# Designing a minibinder against the Halomonas ParE toxin

The target is the ParE toxin of the parDE type II toxin-antitoxin system from Halomonas.

Target sequence: MPSSAVTFEDTALQSLRHCRHFLIDNLEMPIDQAHAYTWGLADKAAARLADHAATYAICRQTTTLGVNHYRELPIDHYRVVYRLWPETRTVSIYLFAHQRQDFKQLLFHYQLFR

Starting binder: SRNRFNFIKFFVRDLEEEAENEEEAKKASVLLMKRIREQLARGKITEEEYEELVEMLKKLLRKYEPDGDAFIDKV

Here is the predicted structure of the unmutated complex.
Amino acid sequence: MPSSAVTFEDTALQSLRHCRHFLIDNLEMPIDQAHAYTWGLADKAAARLADHAATYAICRQTTTLGVNHYRELPIDHYRVVYRLWPETRTVSIYLFAHQRQDFKQLLFHYQLFR
Amino acid sequence: SRNRFNFIKFFVRDLEEEAENEEEAKKASVLLMKRIREQLARGKITEEEYEELVEMLKKLLRKYEPDGDAFIDKV
């Protein structure tokens, strides 16, 4: 199957920044390590979704809000929320969230209920 | 592509805010330069986009290193 083109939406970039700041500020991770980790997380997500975007589950939290097009990719202790556009073979990544974050609050903050 | 350029630019801008001293800025810049070169080699960004990202890193490092250009050029 042809690979999908993967893009990072602004909400994905903002949430990834939040994840990096948590690593730096709260876990006292050296800044170069936090940059490397969050870059690697995003790169890994893009690589997996380029070839396997149709295989991961529909995001349950957004379906309870009436939205059925978001899917969730687990990587490490993170959830990657994305949408697959089959007609154009593209993937849009919308959110990186640590499993311990309040996921419903993040969905509201980034307006991922529409 | 333009989206990959924007992704990288976001990381470079964040480094300016996150680094608190010369050592941190230099260590993270070395890593980012390696990544930027890899993206150019993989064809994910253009030579023009590459040069823009390098200039952003040089501008960032000039805050800490009088000859930040030379530092980046050696990485």

Every structure and binding outcome here comes from computation, and none from experiment.

1. With the starting binder as the template, what do L31P and R35H do in its second helix? They bring a large predicted loss. In the template, L31 rests against target A36 and R35 against target W39, but the mutant cannot be placed reliably on the target. Proline lacks the backbone hydrogen a helix needs, making L31P the likelier culprit, though the substitutions are not tested separately.

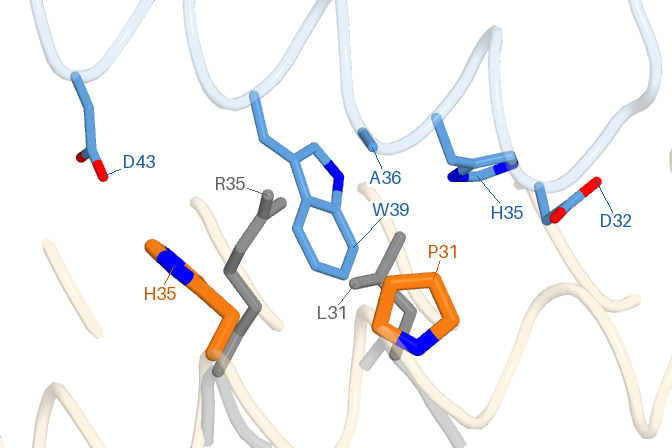
Binder substitutions L31P and R35H near target H35, A36 and W39, with old side chains gray, new ones orange and target residues blue. Here and below, any dashes link polar atoms that lie close in one sampled model; the discussion ignores those that don't recur across predictions.

2. How does the first helix take F7Y and D14P? The predicted loss is large. Binder F7 normally nestles among target F8, L13, W39 and A42, while D14 forms salt bridges with target R17 and R20. The mutant has no dependable binding position. Proline removes the charge and may distort the helix, and tyrosine may bring its hydroxyl into oily surroundings.

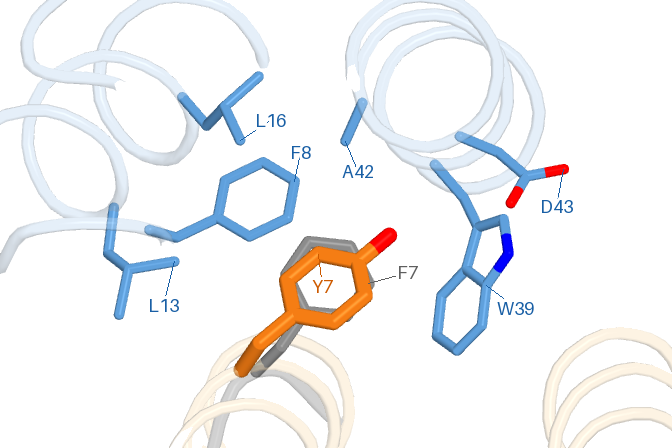
Binder F7Y among target F8, L13, W39 and A42.

3. What follows from I8M and L15H in the first helix, with Q39D in the second? A large predicted loss follows. Binder I8 and Q39 both lie against target W39 in the template, and L15 just grazes target I31 and H35. The surroundings of the tryptophan may be disturbed, but the mutant's placement is too uncertain to show how.

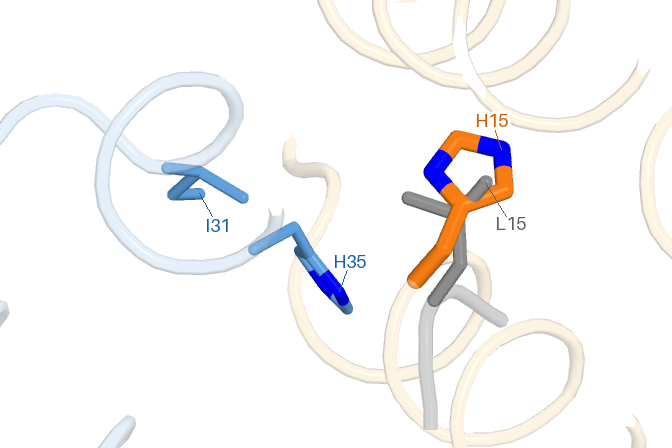
Binder L15H beside target I31 and H35.

4. What if the binder carries F7K, E18S and L31N? This mutant shows a large predicted loss, and no trustworthy complex emerges. Lysine and asparagine replace hydrophobic side chains that meet the target around W39 and A36. Serine probably cannot stand in for binder E18, which pairs with the charge of target R20 and hydrogen-bonds to target H21 and H35. Any of these could matter.

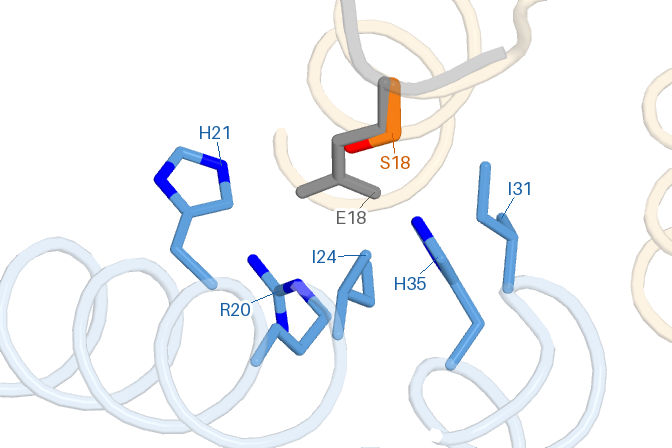
Binder E18S near target R20, H21, I24 and H35.

5. How do R4N and F7I, early in the first helix, compare with the template? They give a predicted loss. Binder I7 still reaches target F8 and W39 but misses L13 and A42, suggesting that it fills the hydrophobic patch less well than a ring does. N4 also gives up the arginine's faint touch on target D43, and binder L32 parts from target W39.

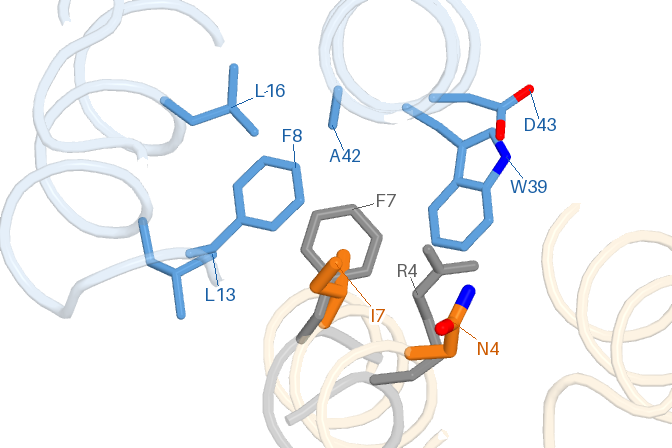
Binder F7I and R4N with target F8, L13, W39, A42 and D43.

6. What comes of the aromatic substitutions F10W, E18F and R35F? The result is a large predicted loss. In the template, F10 lies along target L13, Q14 and R17, and R35 leans on target W39. The mutant finds no convincing position. Losing the salt bridge and hydrogen bonds of binder E18 is one plausible cause, and crowding by the new rings is another.

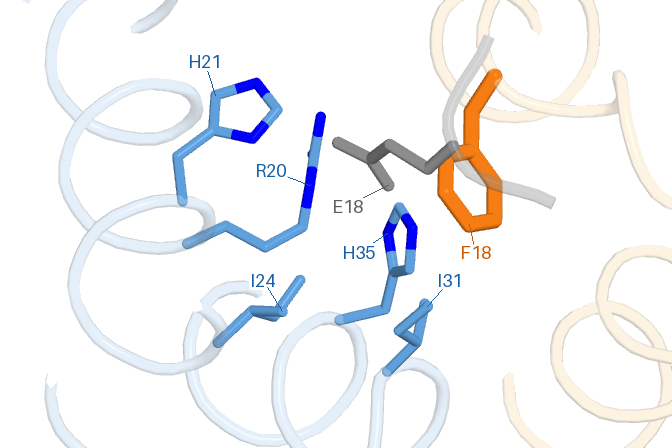
Binder E18F with target R20, H21, I24 and H35.

7. Where do I8R in the first helix and L32I in the second leave the binder? They leave it with a predicted loss. R8 stays against target W39 and adds a salt bridge to target D43, while I32 leaves that tryptophan. The binder shifts: N3 loses its hydrogen bond to the backbone of target F8, and F7 and F11 separate from target L13 and R20, respectively. The new charge pair apparently cannot offset these changes.

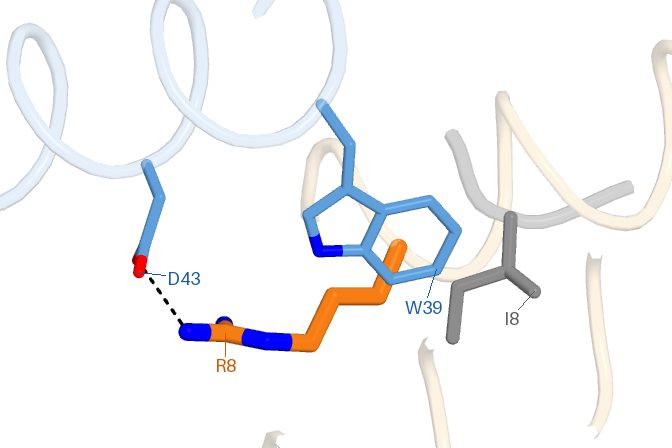
Binder I8R beside target W39 and D43.

8. What happens with F10Y and F11D, neighbors in the first helix? A large loss is predicted. Binder F11 originally sits among target L16, R20, T38 and W39. D11 instead makes a salt bridge to that arginine and a hydrogen bond to the tryptophan, while Y10 keeps target L13 and R17 but loses Q14. Polar bonds seem a poor exchange for a buried ring, although F10Y may share the blame.

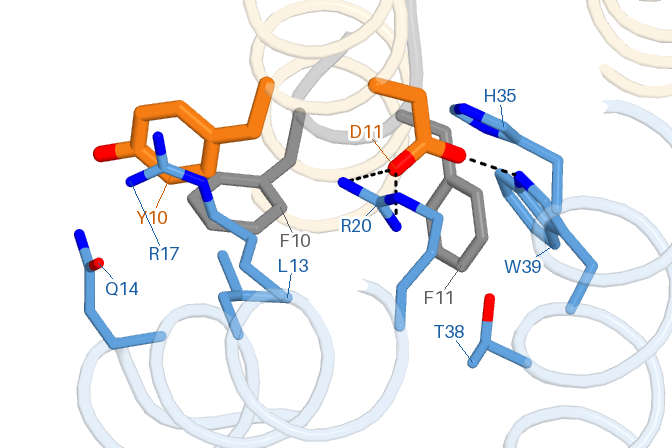
Binder F11D and F10Y with target L13, R17, R20, T38 and W39.

9. How do E24T and K27Y fare near the start of the second helix? They produce a large predicted loss. T24 still meets target I31 and Y27 still meets target D32, so their own contacts do not explain it. Elsewhere, binder F11, A28 and L31 lose touch with target R20, D32 and A36, respectively, which may reflect a looser fit.

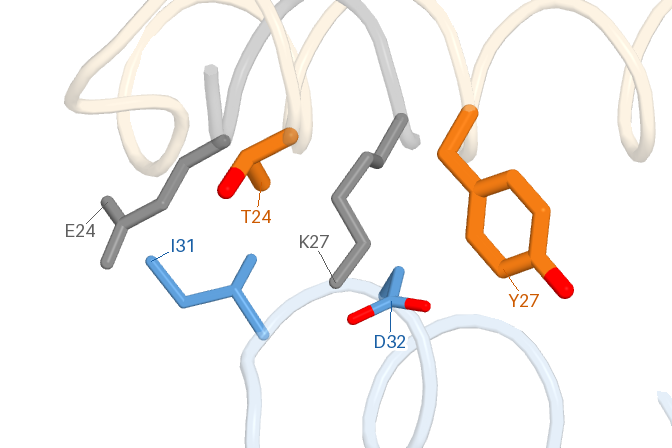
Binder E24T and K27Y beside target I31 and D32.

10. What is the effect of L31F and R35K in the second helix? It is a predicted gain, and this mutant becomes the template. Where binder L31 reaches only target A36, F31 spans target H35, A36 and W39. K35 lies against target W39 just as the arginine does. The ring's wider coverage is the likely reason, though it is never tested without R35K.

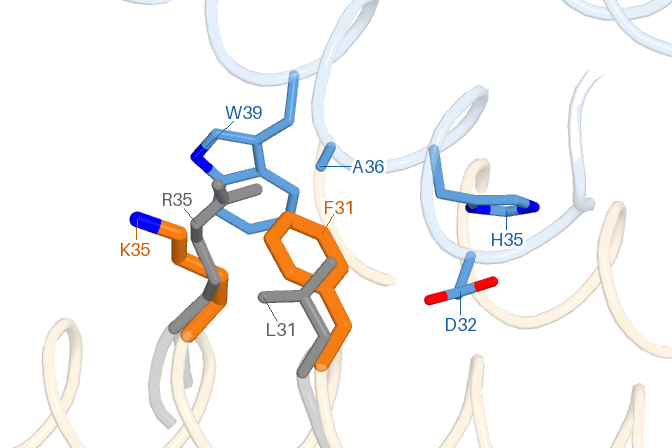
Binder L31F and R35K with target H35, A36 and W39.

11. How does this new template respond to F10E and E18D in the first helix? Predicted binding is about the same, so neither is kept. E10 retains contact only with target L13. The shorter D18 loses the salt bridge to target R20 but still hydrogen-bonds to target H21. A new salt bridge between binder E17 and target R17 may make up some of the difference.

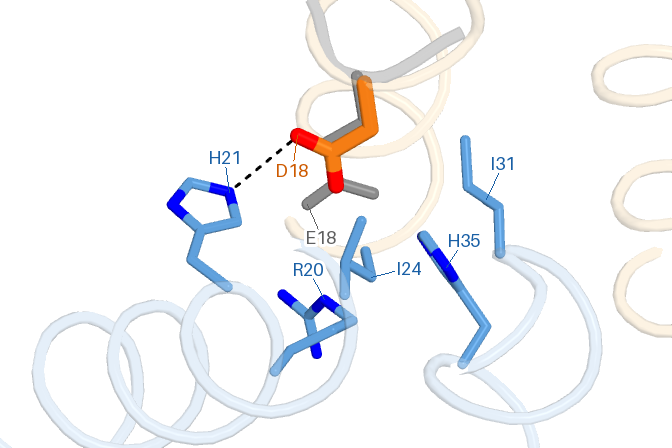
Binder E18D near target R20, H21, I24 and I31.

12. What about A19V in the loop, with A28G and R42K in the second helix? Together they yield a predicted gain, and all three enter the template. V19 settles against target I31, which alanine only skims, while binder L15 and E18 gain contact with target H35 and I31, respectively. G28 surrenders most of alanine's contact with target I31 and D32, and position 42 has no lasting contact either way. A snugger fit near the loop may be responsible.

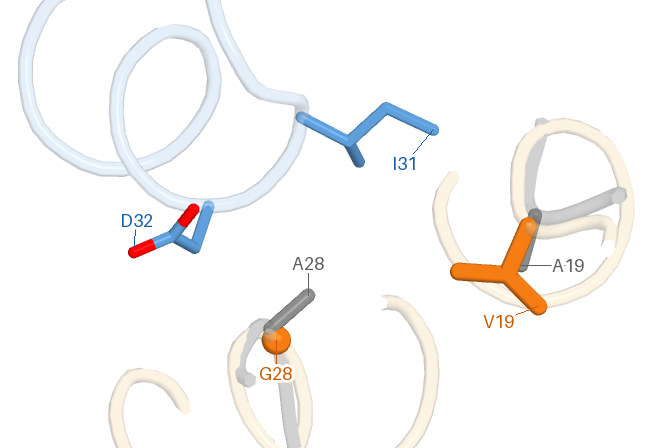
Binder A28G and A19V beside target I31 and D32.

13. What do F10Q in the first helix and G28K in the second bring? They bring a large predicted loss, with no reliable placement of the binder. Template F10 covers target L13 and R17, and G28 sits just within reach of target D32. Since position 10 has already accepted glutamate alongside E18D, losing the ring is an incomplete explanation. A long lysine at position 28 may crowd the target.

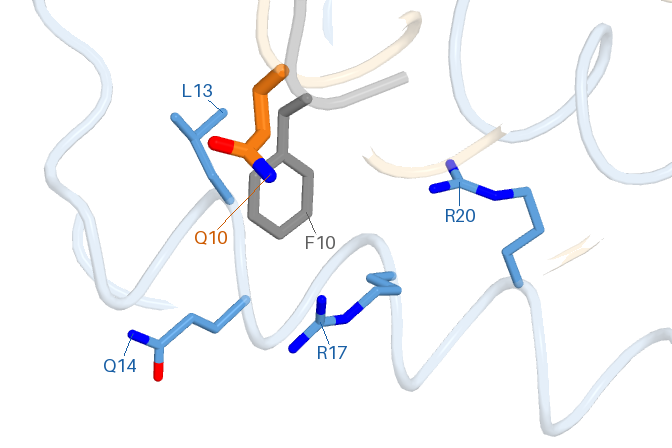
Binder F10Q with target L13, Q14, R17 and R20.

14. How do F10E and E18D behave on the template that now includes V19? Again predicted binding hardly changes, and the template stays. E10 keeps target L13 but lets go of R17. D18 hydrogen-bonds to target H21 and H35 without bridging to R20. Neither the ring at binder position 10 nor that salt bridge appears essential when these substitutions come together.

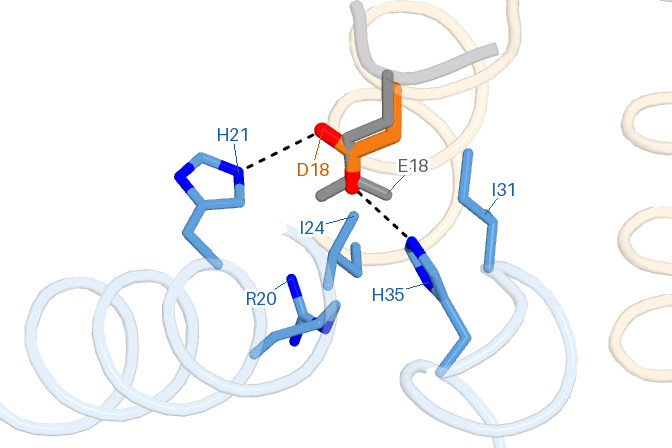
Binder E18D with target R20, H21, I31 and H35.

15. What results from F11M and L15Y in the first helix, plus V19A in the loop? The mutant suffers a large predicted loss. M11 holds on to target R20 and W39 but lacks the ring's contacts with target H35 and T38. Y15 reaches both target I31 and H35, while A19 nearly loses that isoleucine. As with F11D, the result suggests that position 11 prefers phenylalanine, although the other substitutions may contribute.

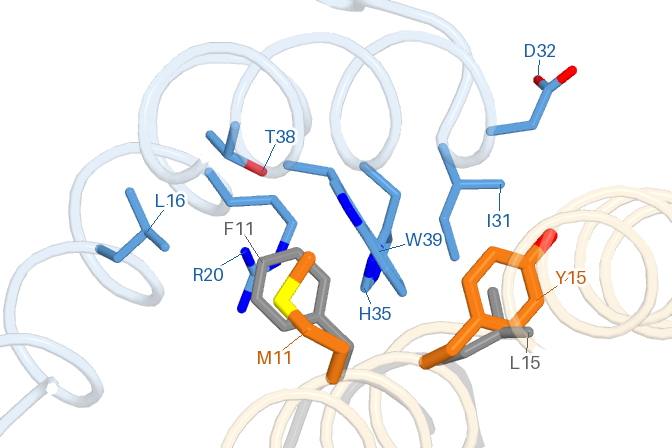
Binder F11M and L15Y among target R20, I31, H35, T38 and W39.

16. How do R4V and L15I affect the first helix's fit? The outcome is a large predicted loss. In this template, binder R4 forms a salt bridge with target D43, whereas V4 makes no persistent contact. I15 touches target H35 as leucine does, and binder L32 slips off target W39. The missing charge pair may matter, as may the weaker helix-forming tendency of valine and isoleucine, which branch close to the backbone.

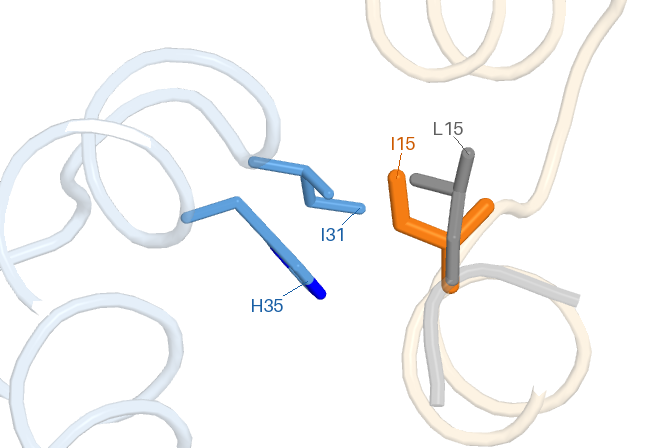
Binder L15I beside target I31 and H35.

17. What if L15I comes with N3H and I8Q in the same helix? A loss is predicted, and the template stands. Binder N3 lies against target T7 and hydrogen-bonds to the backbone of target F8, but H3 merely brushes target V6. Q8 and I15 keep their respective partners, target W39 and H35, while the bridge from binder R4 to target D43 disappears. The start of the helix may be less securely anchored.

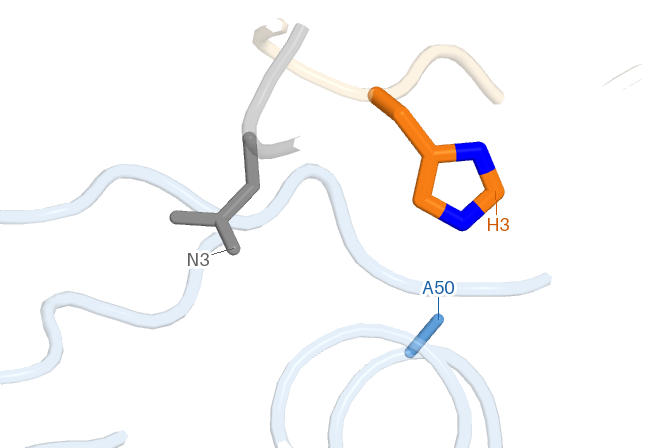
Binder N3H near target A50, with the old binder overlaid on the new pose.

The best design overall is mutant 12, which carries A19V, A28G, L31F, R35K and R42K. It shows a large predicted gain over the starting binder, and its interface is modelled with confidence.

Final binder: SRNRFNFIKFFVRDLEEEVENEEEAKKGSVFLMKKIREQLAKGKITEEEYEELVEMLKKLLRKYEPDGDAFIDKV

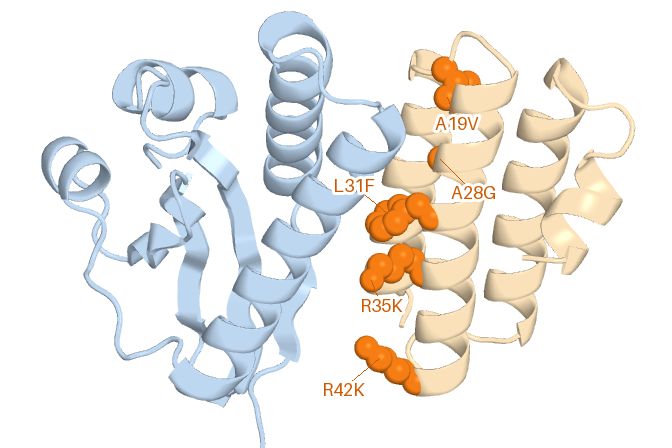
The whole final complex, with the target pale blue, the binder pale orange and side chains that differ from the start as orange spheres.

The predictions favor a binder that surrounds target W39 and covers the hydrophobic surface nearby. Phenylalanines at binder positions 7, 11 and 31 form this core, supported by I8, L32, K35 and Q39. Toward the loop, the favored design sets L15 against target H35 and V19 against target I31, with E24 and K27 meeting target I31 and D32 and a small residue at position 28. Because substitutions always come in groups, these individual preferences remain inferences.

Around the core, the predictions favor matched polar partners: binder N3 for the backbone of target F8, R4 for target D43, D14 for target R17 and R20, and an acidic side chain at position 18 for target H21 and H35. Positions 10 and 18 have some latitude, accepting glutamate and aspartate together. The predictions disfavor proline within the helices, replacing the core rings with smaller or polar side chains, and trading hydrophobic coverage for a new salt bridge.